The starting design was a 112-residue nanobody against an OmpR/PhoB-type domain-containing protein from Actinomycetota.

Target sequence: MEVERDGEVLHVGCLEIRAAEGLALADGRALSLSVREFGLLVTLARRAGRIVRRGDLYALVWGSALRPGDRSIDVYIHKLRAKLEDALPEWQFIHTHIGFGYRLAPESSHDVDAGAHAPGGDGMNGSAFTATTADRSQTRSSS

Starting nanobody: EVQLVESGGGLVQAGGSLRLSCVASGITLEGYAMAWYRQPPGNERDWVATIGRSRTYYADSVKGRFTVSRDNAKNTLYLQMNSLEPEDTATYYCWDFRKKIWGQGTLVTVSS

Computed backbone of the complex, before any changes:
């Protein structure tokens, strides 16, 4: 499992994620996530814009290897996606890359219909889209 | 050796109040983020409230009704729950972000 850094704050569009406090703020409103949903969100946010393979994502959040046929990660991703879309209906954040994994990146719902066939759907409307890690000087180096 | 023990749950009528306690042993609560989560029957454990070093945060569904606090001398985390609704029925757990441990939970049942 990844070690939470003290004071880590990640920004992905209008999401603010405070890892040490287990908080995900959507336009300043705190989302009610399960521990697994939050773990998935943080892990993807640290790698914002990158495809994270299902097995790697599972291992980082659950701390063990994903078994063949185990769909639990996909169930949790579905629930997390639904909560994000309910809170921020103008945006899609979690993108499925069939055969590879999941990617967290803000994409306008308006642009999704226009670019729905493009791999990686990066049609974002004027917002910064990289996760911002809080300064590493507030935490000792991760080991 | 590190343990969190929740208590204070019970049966209460809608509109009523309860105060939950989470007593920590083997770990100091002062200065560290702690949280309450709840698991409604047949559902997952969802976040309720966090107390950080200087600020508190609440899920929208409980904001204005619930208050998280701590007593450093007793090494105890509290959740004051007011204006309880049947939808608040759940087992309530405290959570430590450093050790990633749960207590055993305390059941709250809100009758209409």
């Amino acid at each position: 499992m990844e070690v939470e850094r003290d004071g880590e704050v990640l920004h992905v569009g209008c999401l603010e994620i405070r890892a040490a406090e287990g908080l995900a703020l959507a336009d300043g409103r705190a989302l009610s996530l399960s521990v697994r949903e939050f773990g998935l969100l943080v892990t993807l946010a640290r790698r914002a814009g990158r495809i994270v393979r299902r097995g790697d994502l599972y291992a980082l959040v659950w701390g063990s290897a994903l078994r063949p046929g185990d769909r639990s990660i996909d169930v949790y991703i579905h629930k997390l996606r639904a909560k994000l879309e309910d809170a921020l209906p103008e945006w899609q954040f979690i993108h499925t890359h069939i055969g590879f994994g999941y990617r967290l990146a803000p994409e306008s719902s308006h642009d999704v219909d226009a670019g729905a066939h493009a791999p990686g759907g990066d049609g974002m409307n004027g917002s910064a889209f990289t996760a911002t890690t809080a300064d590493r000087s507030q935490t000792r180096s991760s080991s | 050796e590190v343990q969190l023990v929740e208590s204070g749950g019970g049966l209460v009528q809608a509109g009523g109040s309860l105060r939950l306690s989470c007593v920590a042993s083997g770990i100091t609560l002062e200065g560290y983020a702690m949280a309450w989560y709840r698991q409604p029957p047949g559902n997952e454990r969802d976040w309720v409230a966090t107390i950080g070093r200087s600020r508190t945060y609440y899920a929208d569904s409980v904001k204005g009704r619930f208050t998280v606090s701590r007593d450093n001398a007793k090494n105890t985390l509290y959740l004051q729950m007011n204006s309880l609704e049947p939808e608040d029925t759940a087992t309530y757990y405290c959570w430590d972000f450093r050790k990633k441990i749960w207590g055993q939970g305390t059941l709250v049942t809100v009758s209409s």

All structures and binding effects here were computed, and would need testing in the lab. Residues are numbered sequentially along each chain, not by an antibody scheme.

The nanobody used its framework as well as its CDR loops. Framework Trp47 lay against target Leu23 and the Ala30 to Ser32 loop, while binder Tyr37, Trp95 and Trp102 gathered around target Val35. Binder Ala33, Thr50 and Phe97 met target Glu21, and Tyr57 rested on target Leu23. Salt bridges joined binder Glu44 to target Lys79 and binder Lys100 to target Glu4.

## Candidate 1: M34I and K100D

Combining M34I in CDR1 with K100D in CDR3 lowered predicted affinity. Met34 had made no steady contact, whereas Lys100 had paired with target Glu4. Aspartate could have turned that attraction into repulsion, but the complex could not be modelled reliably and neither replacement was tested alone.

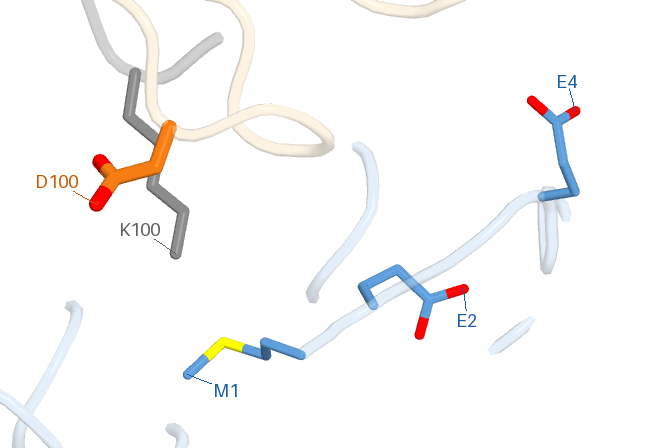
K100D near target Met1, Glu2 and Glu4, with the old side chain gray, the new one orange and target residues blue, as in all close-ups. Each close-up shows one of several predicted models, with close polar atoms joined by dashes; the text counts only contacts that most of the models share.

## Candidate 2: A33I and F97Y

With A33I in CDR1 and F97Y in CDR3, predicted affinity fell. Both original residues had packed on target Glu21, and Phe97 also on Gly22. Either a branched side chain or an added hydroxyl might have crowded this patch, though no dependable pose emerged to show it.

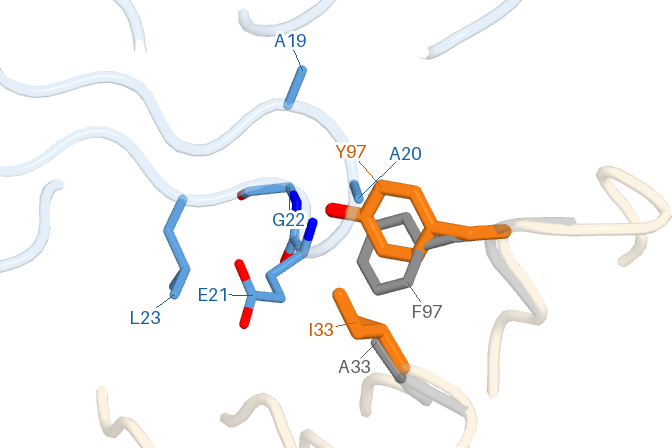
F97Y and A33I, laid onto the earlier pose, beside target Glu21, Gly22 and Leu23.

## Candidate 3: Y57L and F97L

Predicted affinity was lower for Y57L in CDR2 together with F97L. Tyr57 had covered target Leu23, and Phe97 had covered Glu21 and Gly22. Leucine keeps the hydrophobic character but lacks a flat ring. The binding mode became uncertain, and the two effects could not be separated.

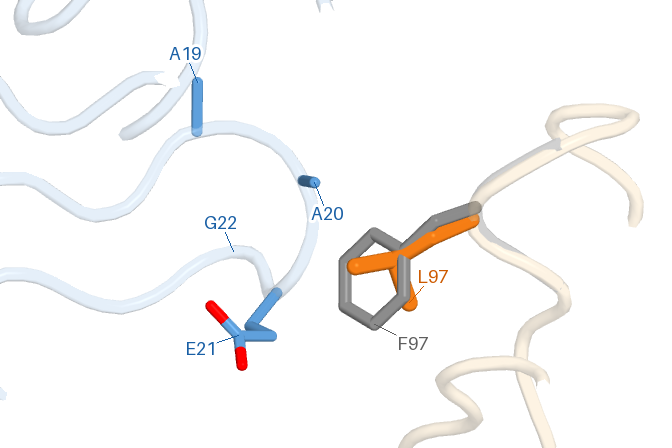
F97L, laid onto the earlier pose, near target Ala20, Glu21 and Gly22.

## Candidate 4: T50V and A59R

The CDR2 replacements T50V and A59R also reduced predicted affinity. Thr50 had hydrogen-bonded to the backbone of target Glu21, which valine's side chain cannot do, and Ala59 had only grazed target Ser32. The missing hydroxyl or arginine's bulk could have been responsible, but the model settled on no clear placement.

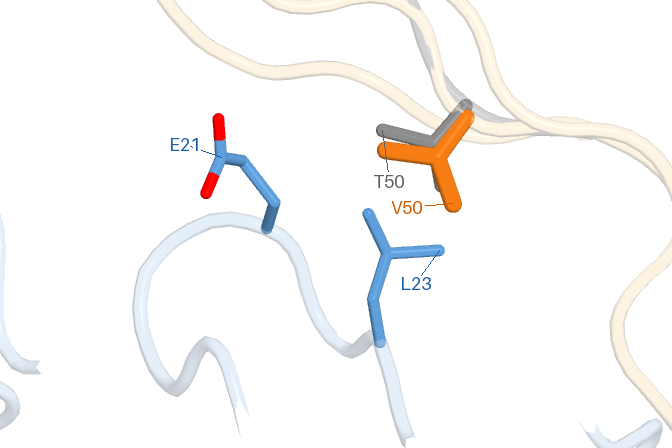
T50V, laid onto the earlier pose, next to target Glu21 and Leu23.

## Candidate 5: K100W

K100W alone left predicted affinity about the same. Tryptophan could not keep the lysine's salt bridge to target Glu4, which suggested that this pairing was dispensable. The pose was too uncertain to assign new contacts, and the starting design remained the best so far.

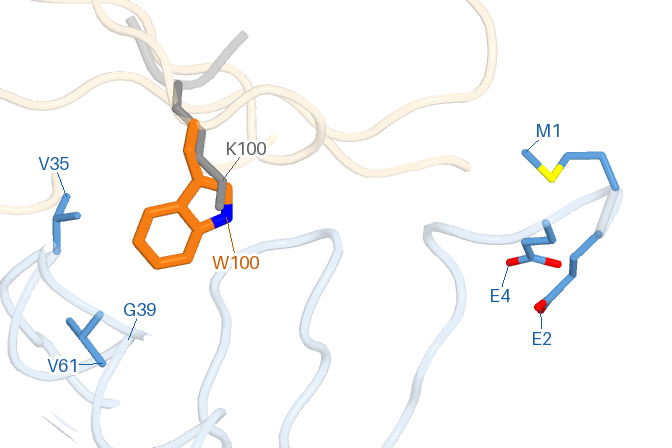
K100W with target Met1, Glu4, Val35, Gly39 and Val61.

## Candidate 6: S54E and K100W

Pairing S54E in CDR2 with K100W raised predicted affinity. Trp100 gave up the salt bridge to target Glu4 and packed on Val35, a natural partner for a large nonpolar ring. Since K100W alone had been neutral, S54E evidently mattered in this combination. The contacts did not explain why, as neither Ser54 nor Glu54 touched the target steadily. This became the best design so far.

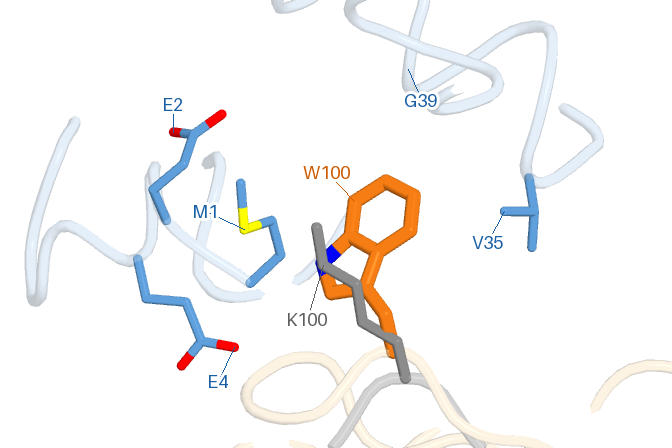
K100W with target Glu4, Val35 and Gly39.

## Candidate 7: T28S, Y57G and K99N

Predicted affinity rose sharply with T28S in CDR1, Y57G in CDR2 and K99N in CDR3. Positions 28 and 99 made no steady contact before or after. Tyr57 had packed on target Leu23 and Leu25, while glycine only brushed Leu23.

Elsewhere, binder Glu54 gained a salt bridge to target Arg18, Tyr37 hydrogen-bonded to the backbone of target Leu33, and Thr50 packed on target Gly22. Binder Glu44 was no longer close to the like-charged target Glu37, and Phe97 lost its contact with target Glu21. Removing the tyrosine ring may have let the nanobody settle differently, although no single replacement could be credited. All three were carried forward.

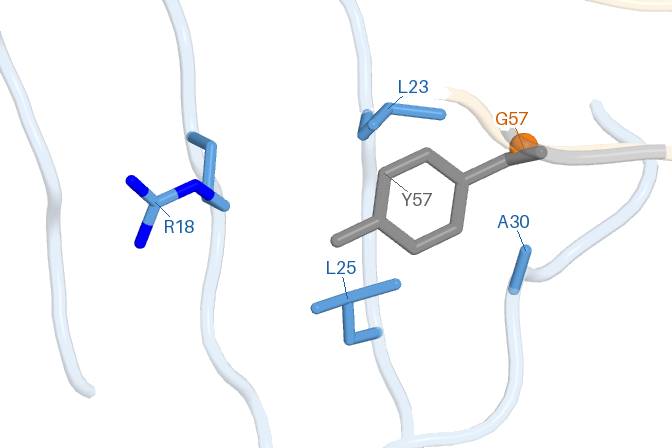
Y57G beside target Arg18, Leu23, Leu25 and Ala30.

## Candidate 8: F97Y

On the new best design so far, F97Y made predicted affinity fall steeply. Phe97 had been lying against target Gly22 and Phe38, and the variant had no trustworthy pose. The only difference was a hydroxyl, so this spot probably lacked either room or a hydrogen-bond partner for it.

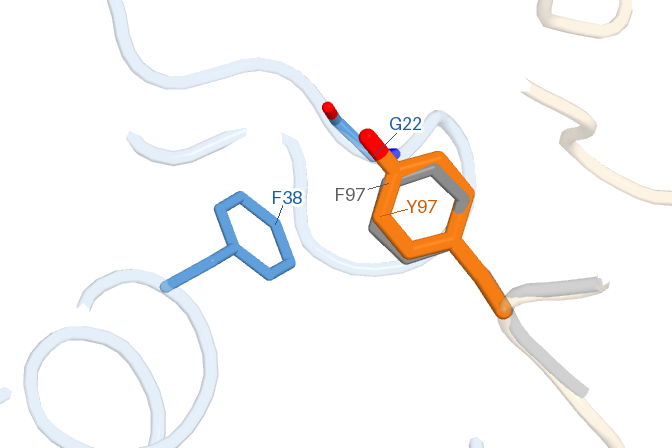
F97Y, laid onto the earlier pose, against target Gly22 and Phe38.

## Candidate 9: R55K and W100D

R55K in CDR2 plus W100D gave much lower predicted affinity. Arg55 had packed on target Arg18 despite their like charges, and made a backbone hydrogen bond to Glu21. Trp100 had spread over target Met1, Arg36, Gly39 and Val61. A small, charged aspartate seemed a poor substitute for that ring, but with the pose unresolved, lysine's share of the loss was unknown.

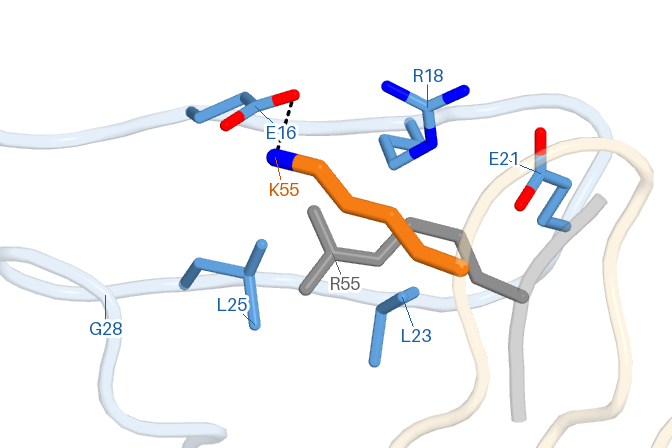
R55K near target Glu16, Arg18, Glu21 and Leu23.

## Candidate 10: S28T, E54S and W100D

A large drop in predicted affinity followed S28T, E54S and W100D. Ser28 had no steady target contact, but Glu54 had paired with target Arg18, and Trp100 had covered the patch around target Gly39 and Val61. No convincing complex was obtained. Losing the salt bridge, the aromatic packing or both plausibly accounted for the drop.

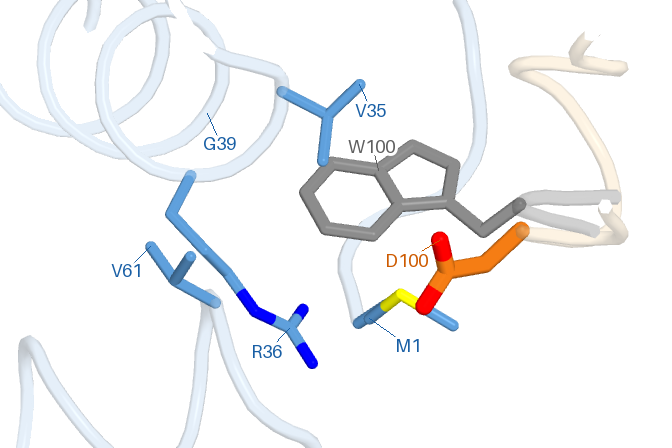
W100D, laid onto the earlier pose, with target Met1, Arg36, Gly39 and Val61.

## Candidate 11: Y32S

Predicted affinity was higher with Y32S in CDR1. Tyr32 had made only glancing contact with target Glu4, and serine made no steady contact, so the interface offered no clear explanation. A smaller residue may simply have suited the loop better. Ser32 was kept in the new best design so far.

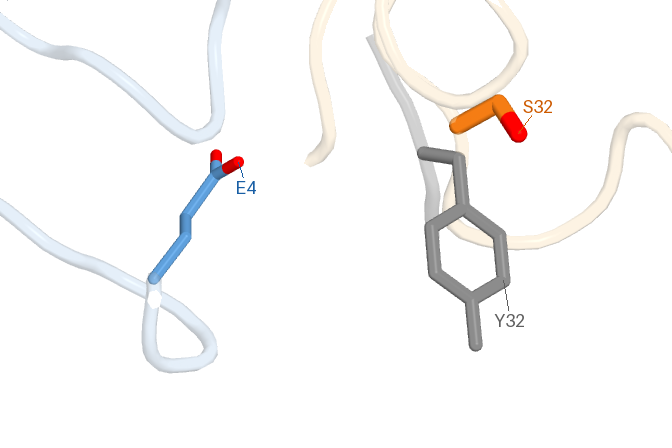
Y32S near target Glu4.

## Candidate 12: G52R, R53I and Y58A

Making G52R, R53I and Y58A together in CDR2 cut predicted affinity heavily. Gly52 had sat lightly against target Glu21, Arg53 had formed a salt bridge with target Asp6, and Tyr58 had skimmed target Ala30. Arginine may not have fitted where glycine did, but the lack of a reliable pose left all three replacements suspect.

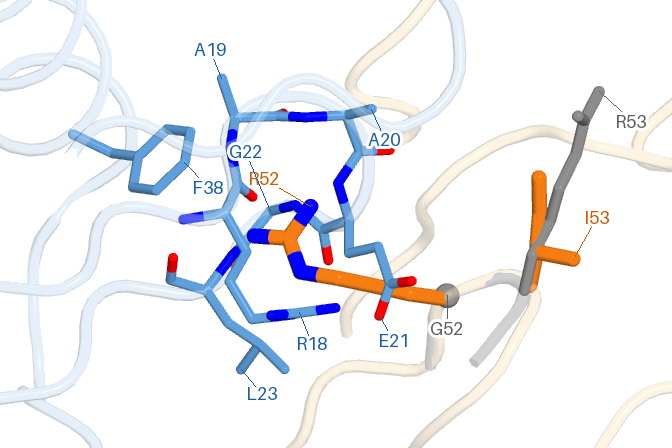
G52R and R53I, laid onto the earlier pose, around target Arg18, Glu21 and Leu23.

## Candidate 13: A33D, G52K and E54R

Predicted affinity fell a long way with A33D, G52K and E54R. All three original residues had been next to target Glu21. Aspartate would bring a like charge to it, lysine would add bulk, and Arg54 would face target Arg18 in place of an attractive glutamate. These remained possible explanations, since the variant could not be placed with confidence.

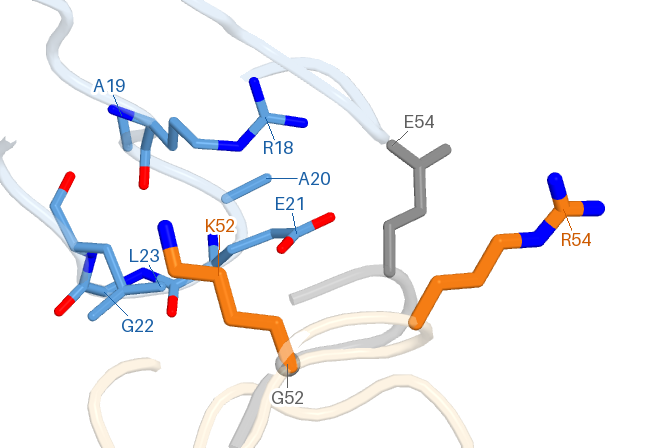
E54R and G52K, laid onto the earlier pose, near target Arg18 and Glu21.

## Candidate 14: W95I

The single CDR3 replacement W95I made predicted affinity much lower. Trp95 had packed on target Val35, and with isoleucine the binding mode was ill-defined. Hydrophobicity alone was apparently not enough. The broad ring may have been needed to reach the valine or to support the neighboring binder aromatics.

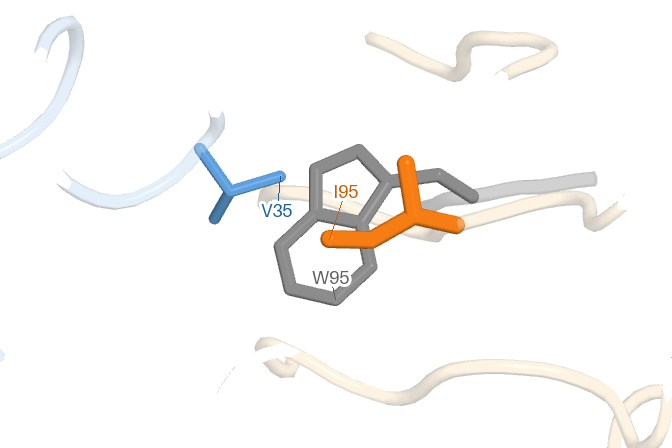
W95I beside target Val35.

## Candidate 15: E54T and G57P

With E54T and G57P in CDR2, predicted affinity dropped markedly. Threonine could not reproduce the Glu54 salt bridge to target Arg18, and proline would restrict the backbone where Gly57 had just touched target Leu23. Either could have disturbed the loop, and the modelled pose was too doubtful to say which.

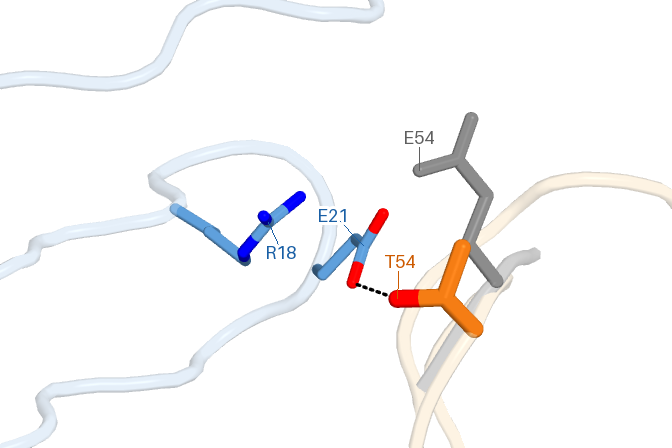
E54T with target Arg18 and Glu21.

## Candidate 16: A33L, G52P and F97A

The combination of A33L, G52P and F97A had far lower predicted affinity. It enlarged two small residues beside target Glu21 and removed the ring that had lain on target Gly22 and Phe38. Crowding, backbone strain and lost packing were all possible, with no firm pose to distinguish them.

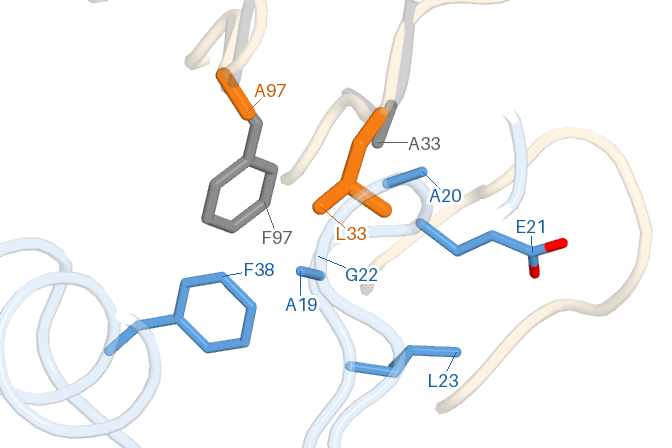
A33L and F97A, laid onto the earlier pose, near target Glu21, Gly22 and Phe38.

## Candidate 17: R53Y

R53Y brought a steep fall in predicted affinity. The Arg53 salt bridge to target Asp6 disappeared, and tyrosine packed on target Glu21 instead. Farther away, binder Trp47 lost contact with target Leu23, suggesting that the ring had shifted the wider interface.

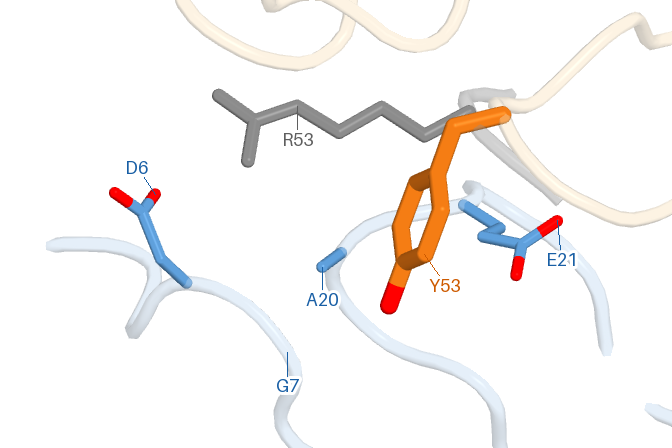
R53Y among target Asp6, Gly7, Ala20 and Glu21.

## Candidate 18: R53A

Predicted affinity was essentially unchanged by R53A. Alanine also gave up the salt bridge to target Asp6, and made only slight contact with Glu21. The bridge therefore seemed to contribute little, and tyrosine's penalty more likely came from its bulky ring. Arg53 stayed in place.

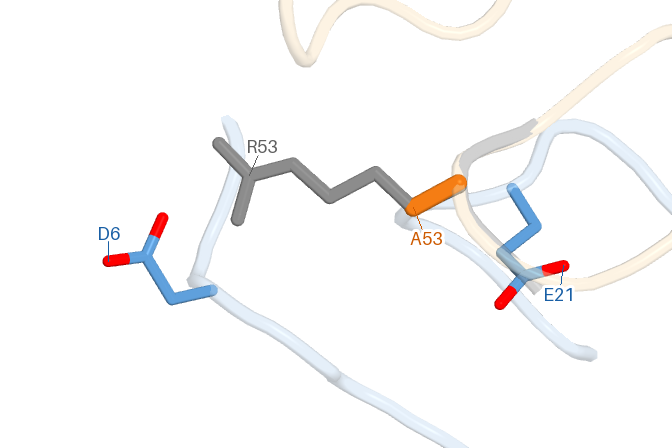
R53A with target Asp6 and Glu21.

## What the predictions favored

The best design overall was candidate 11, carrying T28S, Y32S, S54E, Y57G, K99N and K100W. Its interface was modelled with confidence, and its predicted affinity was far higher than that of the start.

Final nanobody: EVQLVESGGGLVQAGGSLRLSCVASGISLEGSAMAWYRQPPGNERDWVATIGRERTGYADSVKGRFTVSRDNAKNTLYLQMNSLEPEDTATYYCWDFRNWIWGQGTLVTVSS

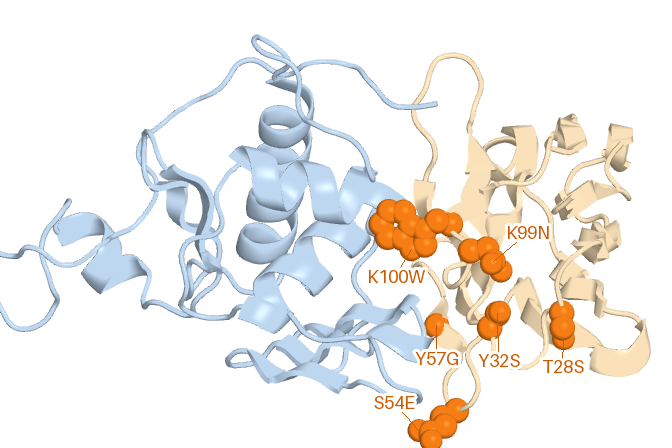
The final complex, with the target pale blue, the binder pale orange and side chains that differ from the start as orange spheres.

The predictions favored aromatic cover for this target's nonpolar surfaces. Binder Tyr37, Trp95 and Trp102 surrounded target Val35, Phe97 lay on Gly22 and Phe38, Trp100 on Gly39 and Val61, and Trp47 on Leu23 and the Ala30 to Ser32 loop. Single replacements gave the firmest support to tryptophan at 95 and phenylalanine at 97. The roles of the framework residues rested on modelled contacts alone.

Around target Arg18 and Glu21, the preferred arrangement was an acidic Glu54 paired with the arginine, backbone hydrogen bonds from Glu54 and Arg55 to Glu21, and small residues at binder positions 33, 50 and 52. Serine at 32 was also favored, as was glycine at 57 alongside Ser28 and Asn99. The salt bridges to target Glu4 and Asp6 appeared optional.

The clearest things to avoid were isoleucine at binder position 95 and tyrosine at 97 or 53. Designs that enlarged 33 or 52, removed Glu54 or put aspartate at 100 also had lower predicted affinity, although those replacements were only ever tested in combinations.